Engineer: The target is a single-stranded DNA-binding protein from a Saprospiraceae bacterium, a member of a family that coats exposed single-stranded DNA. The site poses a mixed chemical problem. Target residues Ile112, Pro115 and Phe116 offer a greasy surface near the chain's end, while Asp17, Arg28, Glu64, Glu110 and Lys111 bring charge, and Thr67, Ser68 and Thr71 are small and polar. A binder has to satisfy all three kinds of surface at once.

Target sequence: MKNLVNRVQLIGHLGKDAEAIDVGNGKRLAKVTLATNNTYYGKDGNKIENTDWHNLVAWGKTAELMTSLGTKGSKMAVSGKISTRHYEDKEGVKKYITEIIVDEFMMVGEKIQKPF

The binder is a nanobody, which meets its target mainly through three loops, CDR1, CDR2 and CDR3.

Starting nanobody: QVQLVESGGGSVQAGGSLRLSCAASGQTFLLYLMGWFRQAPGKEREGVAALYKYDGSTYYADSVKGRFTVSLDNAKNTVYLQMNSLKPEDTALYYCAAVTRREYLRRPDNKYAYWGQGTQVTVSA

A model of the two together, with the target as the first chain:
């Protein structure tokens, strides 16, 4: 049963190739951005497009699969939870970052290509 | 990044069976496609069977459909080709091949980036 307290579902396009890295203790991490497009019409009837960028984070097998399947420009549907954390940069300034911790994803709209 | 080693080739009479194995090592979690190709003397290399690693779906050349089965053992990182009802026309050097999705989409002519050295299959009449 899924918890509705913190749930995010998005469909968008990857901003870069997803890459998994080892972060110690056998843990595997993938980070990638996802662009979601929003279209509406202004007062004059002209088309306005807005793009929001989301930070995706995946761990373990999800990170491995995302790296295996996710290339720049690929359309992806994700489900996960939102997490905001802070850190200090080299100058001691507190920074905030909002990430989506991916639970599940699927590639969207791709045809199965013949392998030969 | 990925190494492939084939085994299981040999000689068999028509109607017989063989099972080829391909052990993969290295960064195998990156692999998108794994498959088998063959090349007979004087002919171009041709695809035989392939498997999509992420969902296990398979694809076969028409000439081997119903006779050959490709499968994957994820725990051993090994892909198999079960070859039944063999014919003299199946005589060839059989290669294991694999590719990541990123490499596949960059579209080299052969599309597969990693290749084994091949294992000979000879089917006598």
């Amino acid at each position: 049963m899924k918890n509705l307290v913190n749930r995010v579902q998005l469909i968008g396009h990857l901003g870069k190739d997803a890459e998994a890295i080892d972060v110690g203790n056998g843990k595997r991490l993938a980070k990638v951005t996802l662009a979601t497009n929003n279209t509406y019409y202004g007062k004059d009837g002209n088309k306005i497009e807005n793009t929001d960028w989301h930070n995706l984070v995946a761990w373990g097998k999800t990170a491995e699969l995302m790296t295996s399947l996710g290339t720049k420009g690929s359309k992806m549907a994700v489900s996960g939870k939102i997490s905001t954390r802070h850190y200090e940069d080299k100058e001691g300034v507190k920074k905030y970052i909002t990430e989506i911790i991916v639970d599940e994803f699927m590639m969207v709209g791709e045809k199965i290509q013949k392998p030969f | 990044q990925v190494q492939l080693v084939e085994s299981g080739g040999g000689s068999v009479q028509a109607g017989g069976s063989l099972r080829l194995s391909c052990a993969a090592s290295g960064q195998t979690f990156l692999l998108y496609l794994m498959g088998w190709f063959r090349q007979a003397p004087g002919k171009e290399r041709e695809g035989v069977a392939a498997l999509y690693k992420y969902d296990g779906s398979t694809y076969y050349a028409d000439s081997v459909k119903g006779r050959f089965t490709v499968s994957l053992d994820n725990a051993k990182n090994t892909v198999y080709l079960q070859m039944n009802s063999l014919k003299p026309e199946d005589t060839a050097l059989y290669y294991c091949a694999a590719v990541t999705r990123r490499e596949y989409l960059r579209r080299p002519d052969n599309k597969y980036a990693y290749w084994g050295q091949g294992t000979q299959v000879t089917v006598s009449a």

Analyst: Residues are numbered straight along each chain, not by an antibody scheme. Every structure and every binding effect we discuss is computed; none is measured. In the starting model, CDR1 and CDR3 reach the target's Leu69 region, while CDR2 and parts of CDR3 cover the stretch from Ile112 to Phe116.

Engineer: The first design combines Y32H in CDR1 with R101Y in CDR3. What happens?

Analyst: It is expected to be a weaker binder, so the parent sequence stays as it is. In the parent, Tyr32 rests against target Leu69. Arg101 also lies along Leu69, and its side chain hydrogen-bonds to that residue's backbone and to Thr71 and Ser74. The model finds no reliable placement for the new side chains. Tyrosine is uncharged and shaped unlike arginine, so it probably can't replace all those polar contacts, but the two replacements can't be separated.

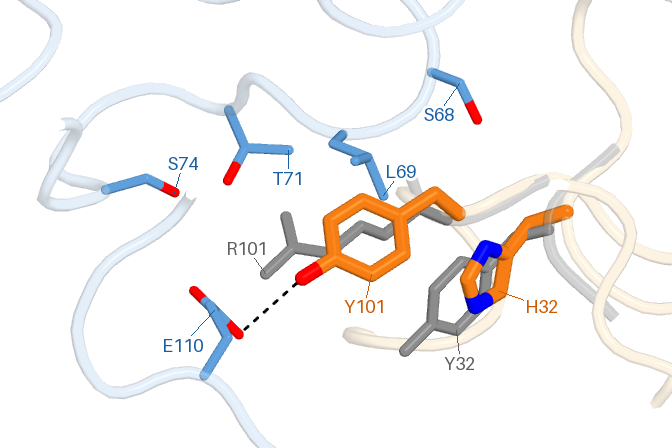
Close-up of Y32H and R101Y near target residues Leu69, Thr71 and Ser74, with the old side chains in gray, the new ones in orange and the target in blue. Dashes in these pictures mark polar contacts in a single prediction; the description keeps to bonds found in a majority of the models.

Engineer: Next come two CDR2 replacements, A50S and Y52F. Both residues face the end of the target chain.

Analyst: Predicted affinity hardly moves, and the parent sequence is kept. Ala50 touches Pro115 and Phe116; Ser50 keeps only Phe116. Phe52 still covers Ile112 and Pro115 but, lacking a hydroxyl, loses the hydrogen bond to the backbone of Gln113. Elsewhere, the binder's Tyr104 gains a hydrogen bond to the backbone of Pro115, which may offset some of the loss.

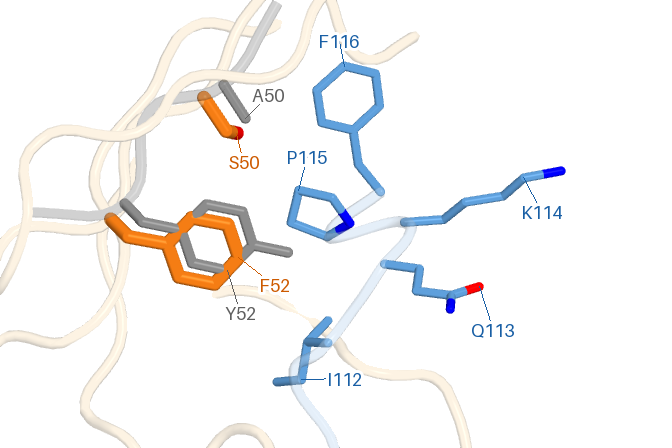
Close-up of A50S and Y52F beside target residues Ile112, Gln113, Pro115 and Phe116.

Engineer: What about L31E in CDR1 together with Y112K in CDR3?

Analyst: A weaker binder is expected, and neither replacement is carried forward. Leu31 makes only marginal contact with target Ser68, whereas Tyr112 hydrogen-bonds through its side chain to the backbone of Pro115. The new arrangement is not predicted reliably at either position. Losing the tyrosine looks the likelier cause, since Leu31 had little to lose, but the pair leaves that open.

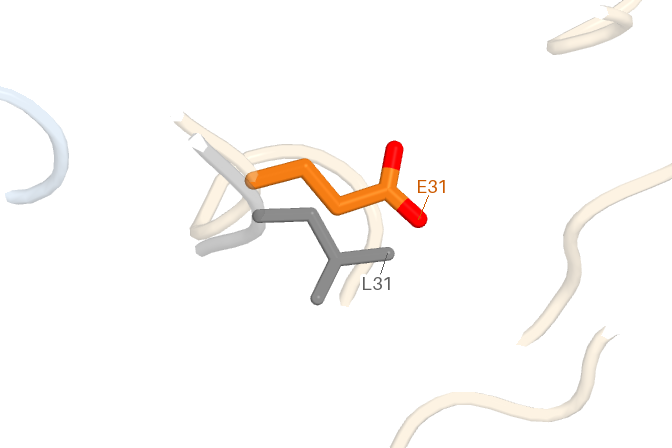
Close-up of L31E, where no target residue lies near enough to be drawn.

Engineer: Then R101P and Y112F, both in CDR3. The second keeps the aromatic ring and removes only the hydroxyl.

Analyst: Predicted affinity decreases, so the parent sequence stands. Proline has no charge and a short side chain, so it can't reproduce Arg101's hydrogen bonds to Leu69, Thr71 and Ser74. Phe112 can't make Tyr112's side-chain hydrogen bond to the backbone of Pro115. Either loss could explain the result, and the model is too unsure of the new contacts to say more.

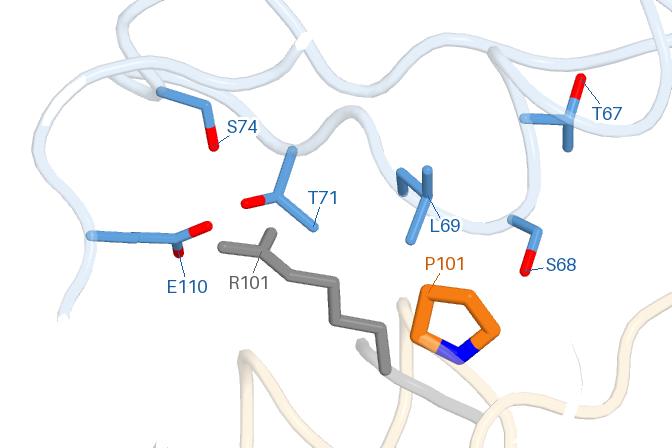
Close-up of R101P, laid onto the earlier design's pose, near target residues Leu69, Thr71 and Ser74.

Engineer: Y112E comes alone, so it tests that position by itself.

Analyst: It is expected to be a weaker binder, and the parent keeps Tyr112. The tyrosine's hydrogen bond to the backbone of Pro115 can't be counted on once glutamate is there, because the model doesn't settle on a dependable pose. A plausible reason is that a charged, non-aromatic side chain is a poor stand-in for tyrosine beside a proline.

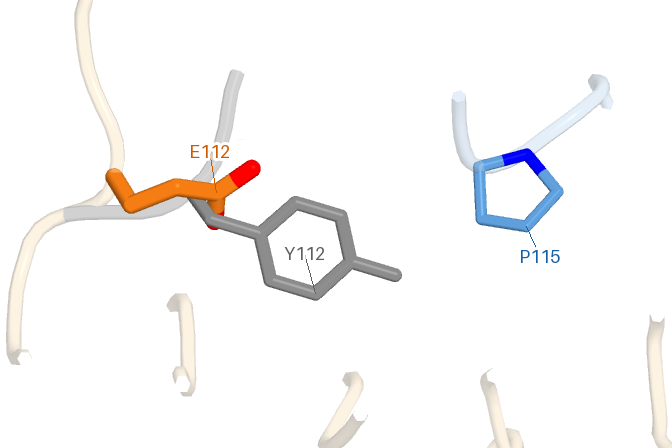
Close-up of Y112E beside target residue Pro115.

Engineer: L33G in CDR1 is paired with Y112L in CDR3. Both parent residues meet Pro115.

Analyst: This design is predicted to be a much weaker binder, and the parent sequence is unchanged. Leu33 packs against Pro115, and glycine has no side chain with which to do so. Leu112 is greasy but has no hydroxyl to replace tyrosine's hydrogen bond. Two supports at the same target residue are altered together, which may explain the size of the drop, though the new pose is uncertain.

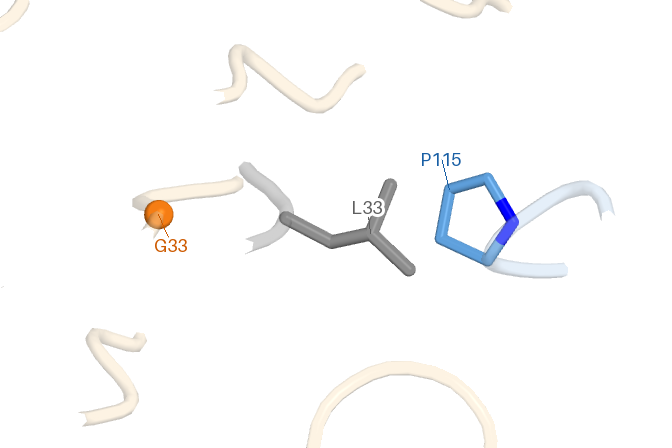
Close-up of L33G beside target residue Pro115.

Engineer: Now T28V and L30M, both in CDR1.

Analyst: Predicted affinity increases, and both replacements join the parent sequence. Residue 28 has no lasting contact with the target before or after. Leu30 only grazes Thr67 and Ser68, while Met30 packs against both. Arg102 also gains a hydrogen bond to the backbone of Thr67. Methionine's longer, flexible side chain probably helps it cover these small residues, although the pair was never split.

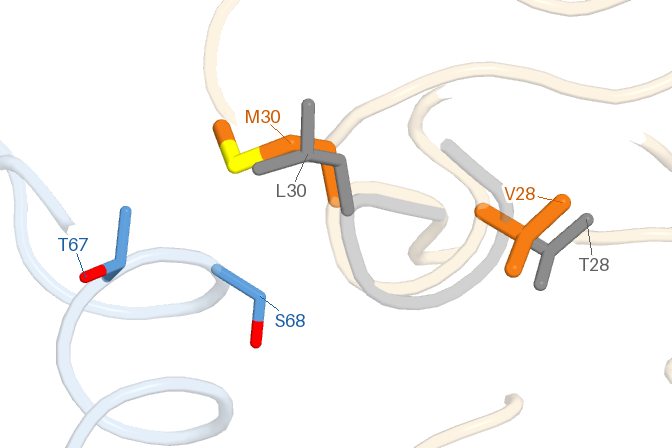
Close-up of T28V and L30M beside target residues Thr67 and Ser68.

Engineer: L33A returns to CDR1, this time with S57R in CDR2.

Analyst: It is expected to be a weaker binder, so Leu33 and Ser57 remain. Ala33 loses the packing against Pro115. Ser57 had a hydrogen bond to the target's Lys111; Arg57 gives that up and only brushes Ile112. Arginine and Lys111 are both positive, so repulsion may contribute. Arg102 also loses its new bond to the backbone of Thr67.

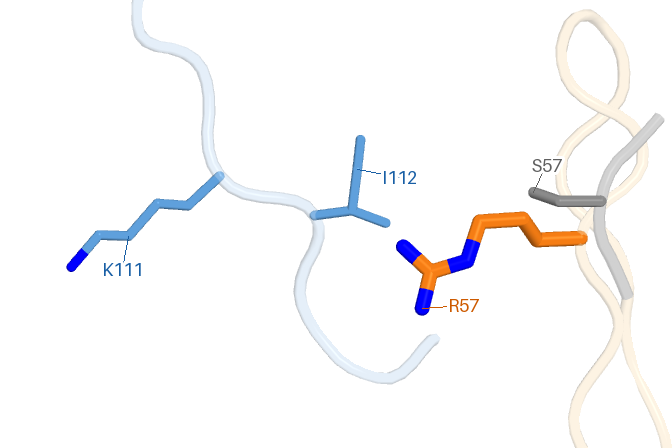
Close-up of S57R near target residues Lys111 and Ile112.

Engineer: In CDR3, R101K keeps the positive charge, and Y104L removes an aromatic ring and its hydroxyl.

Analyst: A stronger binder is predicted, and both replacements are carried forward. Lys101 keeps what Arg101 has in this parent: packing against Leu69 and a hydrogen bond to its backbone. Leu104 still packs on Ile112 but gives up Tyr104's hydrogen bond to the backbone of Lys114, and Arg102 loses its packing on Thr71. The contacts show what is preserved, not why the design improves.

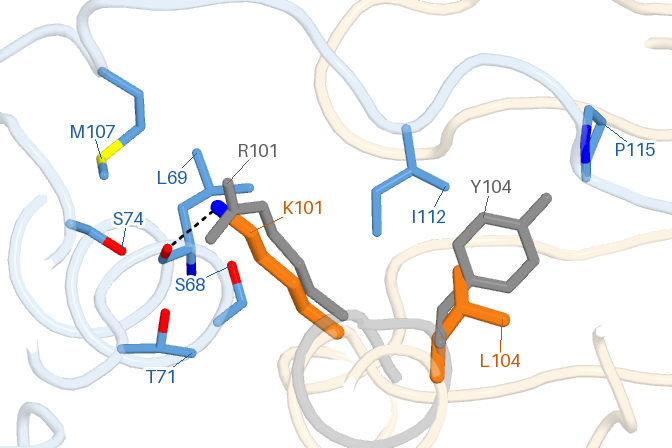
Close-up of R101K and Y104L near target residues Leu69, Thr71 and Ile112.

Engineer: The next design has Y32V in CDR1 and S57Y in CDR2.

Analyst: Much weaker binding is expected, and the parent sequence stays put. In this parent, Tyr32 packs against Leu69 and Ile112 and hydrogen-bonds to the backbone of Ile112. Valine is smaller and has no polar group to make that bond. Ser57's hydrogen bond to the target's Lys111 is also put at risk. With no trustworthy pose for the new side chains, the damage can't be divided between them.

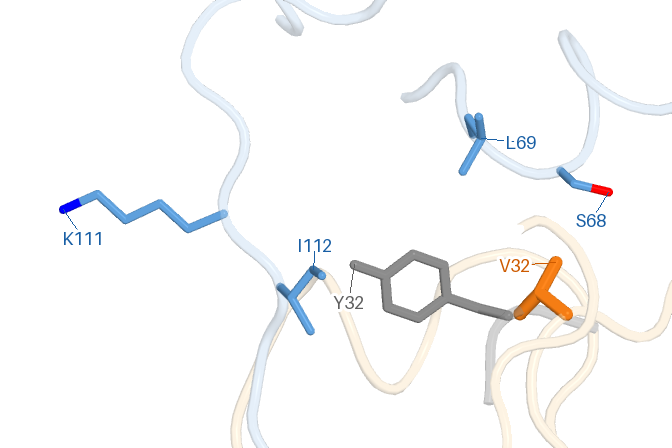
Close-up of Y32V near target residues Leu69 and Ile112.

Engineer: Y52L is a single CDR2 replacement, aromatic to aliphatic.

Analyst: The predicted affinity is about the same, and Tyr52 is retained. It packs on the target's Lys111 and Ile112 and hydrogen-bonds to the backbones of Ile112 and Gln113. Leu52 keeps only the packing on Ile112, and Tyr59 loses its contact with Phe116. Despite those losses the prediction barely shifts, so the greasy contact with Ile112 may be the part that counts here.

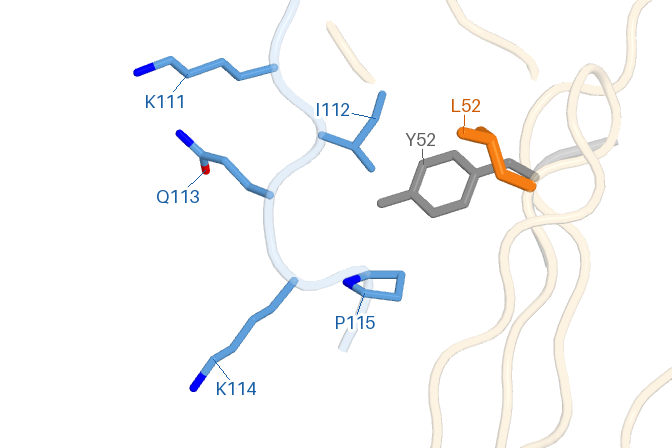
Close-up of Y52L near target residues Lys111, Ile112 and Gln113.

Engineer: Y52K puts a charge at that CDR2 position, and R102H changes CDR3.

Analyst: Predicted affinity decreases, and neither replacement is kept. Lys52 still packs on Ile112. Arg102 forms a salt bridge with Asp17 and hydrogen-bonds to the backbones of Ala18 and Thr67, whereas His102 is left with slight contact to Asp17 and Thr71. Met30 also loses Ser68, and Tyr59 loses Phe116. Losing the salt bridge is a likely contributor, but Y52K could matter too.

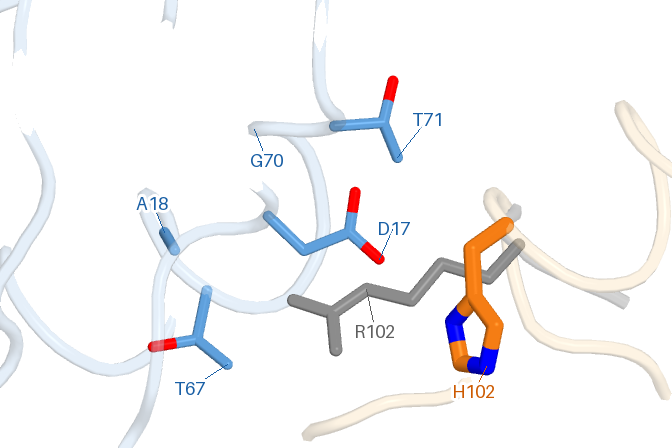
Close-up of R102H near target residues Asp17, Ala18 and Thr67.

Engineer: N110W, alone in CDR3, swaps a small polar side chain for a large aromatic one.

Analyst: It is expected to be a far weaker binder, so Asn110 stays. Its side chain hydrogen-bonds to the backbone of Lys114. Trp110 packs on Ile112 and Pro115 instead, and Ala61 gains contact with Phe116. Meanwhile Met30 loses Ser68, and Arg102 loses its bonds to the backbones of Ala18 and Thr67. The extra greasy contact doesn't make up for this, perhaps because tryptophan's bulk disturbs the wider fit.

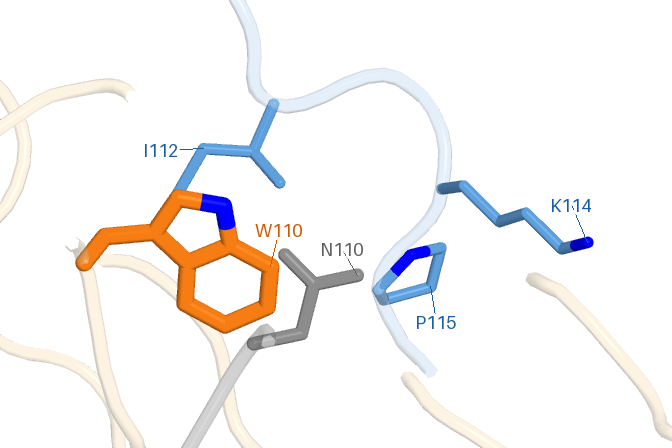
Close-up of N110W near target residues Ile112, Lys114 and Pro115, with the old binder laid onto the new pose.

Engineer: M30T in CDR1 joins N110L in CDR3.

Analyst: A large loss of affinity is predicted, and the parent sequence is kept. Thr30 still packs on Thr67 but loses Ser68. Leu110 makes only light contact with Lys114 and Pro115 and can't replace asparagine's hydrogen bond. Leu31 gains a backbone hydrogen bond to Ser68 and Arg102 a salt bridge with Glu19, but Arg102 drops its bonds to Ala18 and Thr67. The shares of the two replacements remain unknown.

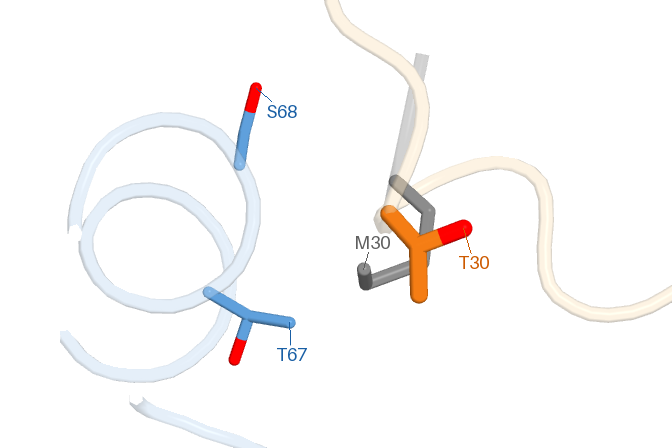
Close-up of M30T beside target residues Thr67 and Ser68.

Engineer: Y59H in CDR2 is a lone replacement with a smaller, more polar ring.

Analyst: Predicted affinity is essentially unchanged, so Tyr59 stays. Both side chains pack on Pro115 and Phe116. Histidine's ring seems to be enough to hold that surface.

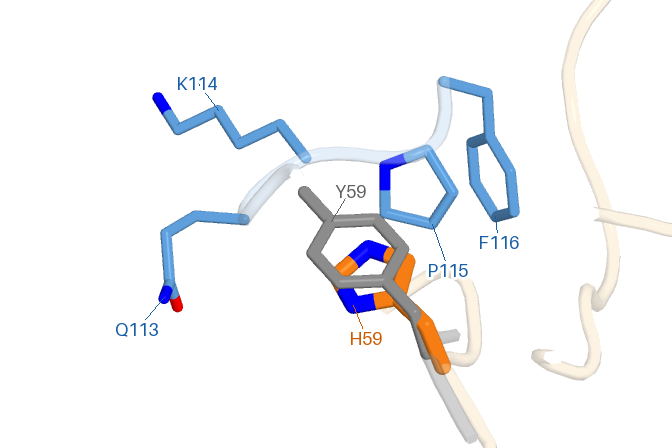
Close-up of Y59H near target residues Pro115 and Phe116.

Engineer: D55W, also in CDR2 and also alone, trades a negative charge for a large aromatic side chain.

Analyst: This is expected to be a stronger binder, and Trp55 enters the parent sequence. Asp55 has a salt bridge with the target's Lys111. Trp55 gives that up and packs on Met107, Glu110 and Ile112. Phe29 and Met30 also gain backbone hydrogen bonds to Ser68, while Tyr59 loses Phe116. The broad greasy contact probably outweighs one salt bridge.

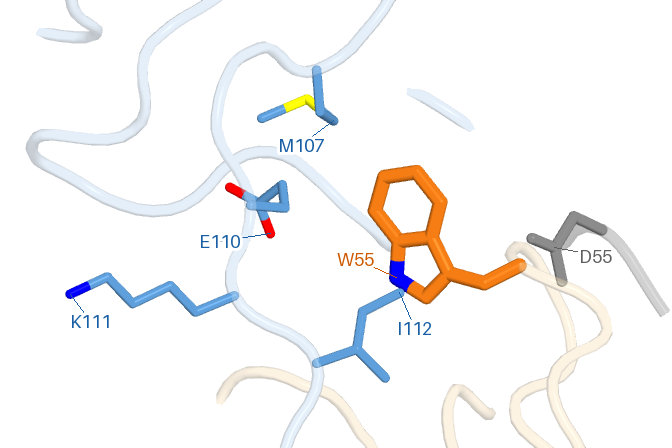
Close-up of D55W near target residues Met107, Glu110, Lys111 and Ile112.

Engineer: K101S revisits CDR3 position 101 by itself, with a short, uncharged side chain.

Analyst: It is predicted to be a much weaker binder, and Lys101 is retained. That lysine packs on Leu69 and Thr71, hydrogen-bonds to the backbone of Leu69 and forms a salt bridge with Glu110. Ser101 touches only Met106. Tyr59 regains Phe116, but Phe29 and Met30 lose their backbone bonds to Ser68, and Phe29 loses Thr67. Serine is probably too short, and has no charge to pair with Glu110.

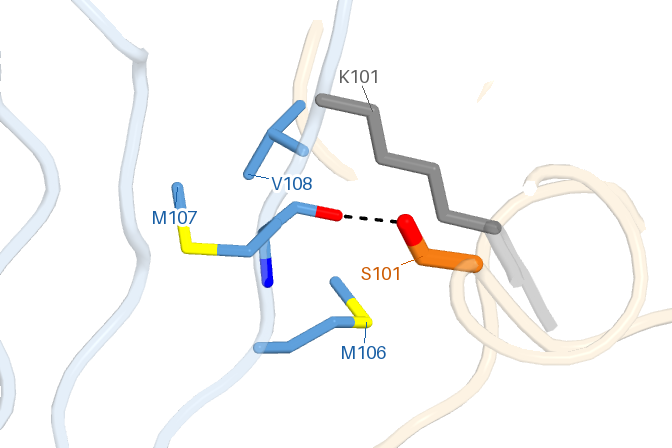
Close-up of K101S near target residues Met106 and Met107, with the old binder laid onto the new pose.

Engineer: Which sequence comes out best overall?

Analyst: It is the parent sequence carrying T28V, L30M, D55W, R101K and Y104L. It is predicted to bind far more strongly than the starting nanobody.

Final nanobody: QVQLVESGGGSVQAGGSLRLSCAASGQVFMLYLMGWFRQAPGKEREGVAALYKYWGSTYYADSVKGRFTVSLDNAKNTVYLQMNSLKPEDTALYYCAAVTKRELLRRPDNKYAYWGQGTQVTVSA

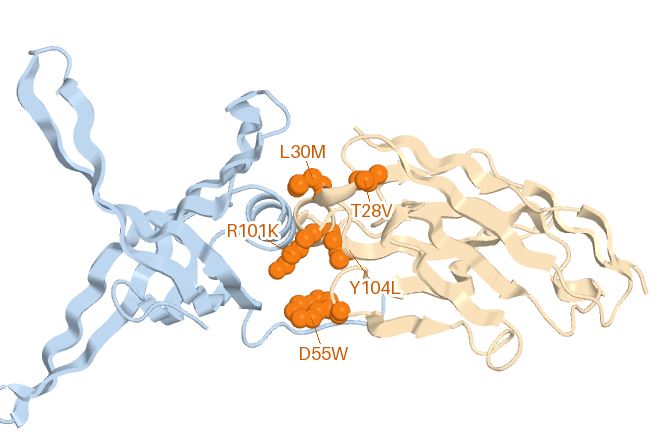
The whole final complex, with the target in pale blue, the binder in pale orange and the side chains that differ from the start as orange spheres.

Engineer: So what does this target want from a binder?

Analyst: The predictions favor a long, positively charged side chain at 101, near Leu69 and Glu110. Lysine serves well, and serine alone costs a great deal. Arginine at 102 suits Asp17 and the nearby backbone, though its only replacement, histidine, came with another change.

For the greasy end of the target, they favor tryptophan at 55 and support keeping Leu33, although the replacements at 33 were always paired. Tyr112 is best left alone: glutamate weakens the design by itself, and lysine, phenylalanine and leucine all sit in weaker pairs. Asn110 also looks worth keeping, since tryptophan there is very costly and leucine appears in another poor design.

In CDR1, methionine at 30 suits Thr67 and Ser68, and Tyr32 seems valuable, but neither was tested alone. Positions 52 and 59 are more forgiving: leucine at 52 and histidine at 59 change little.

What to avoid is losing the positive charge at 101, placing bulk at 110, or assuming that more greasy contact always helps. It appears to help at 55 and not at 110. Whether any of these designs really binds remains unknown.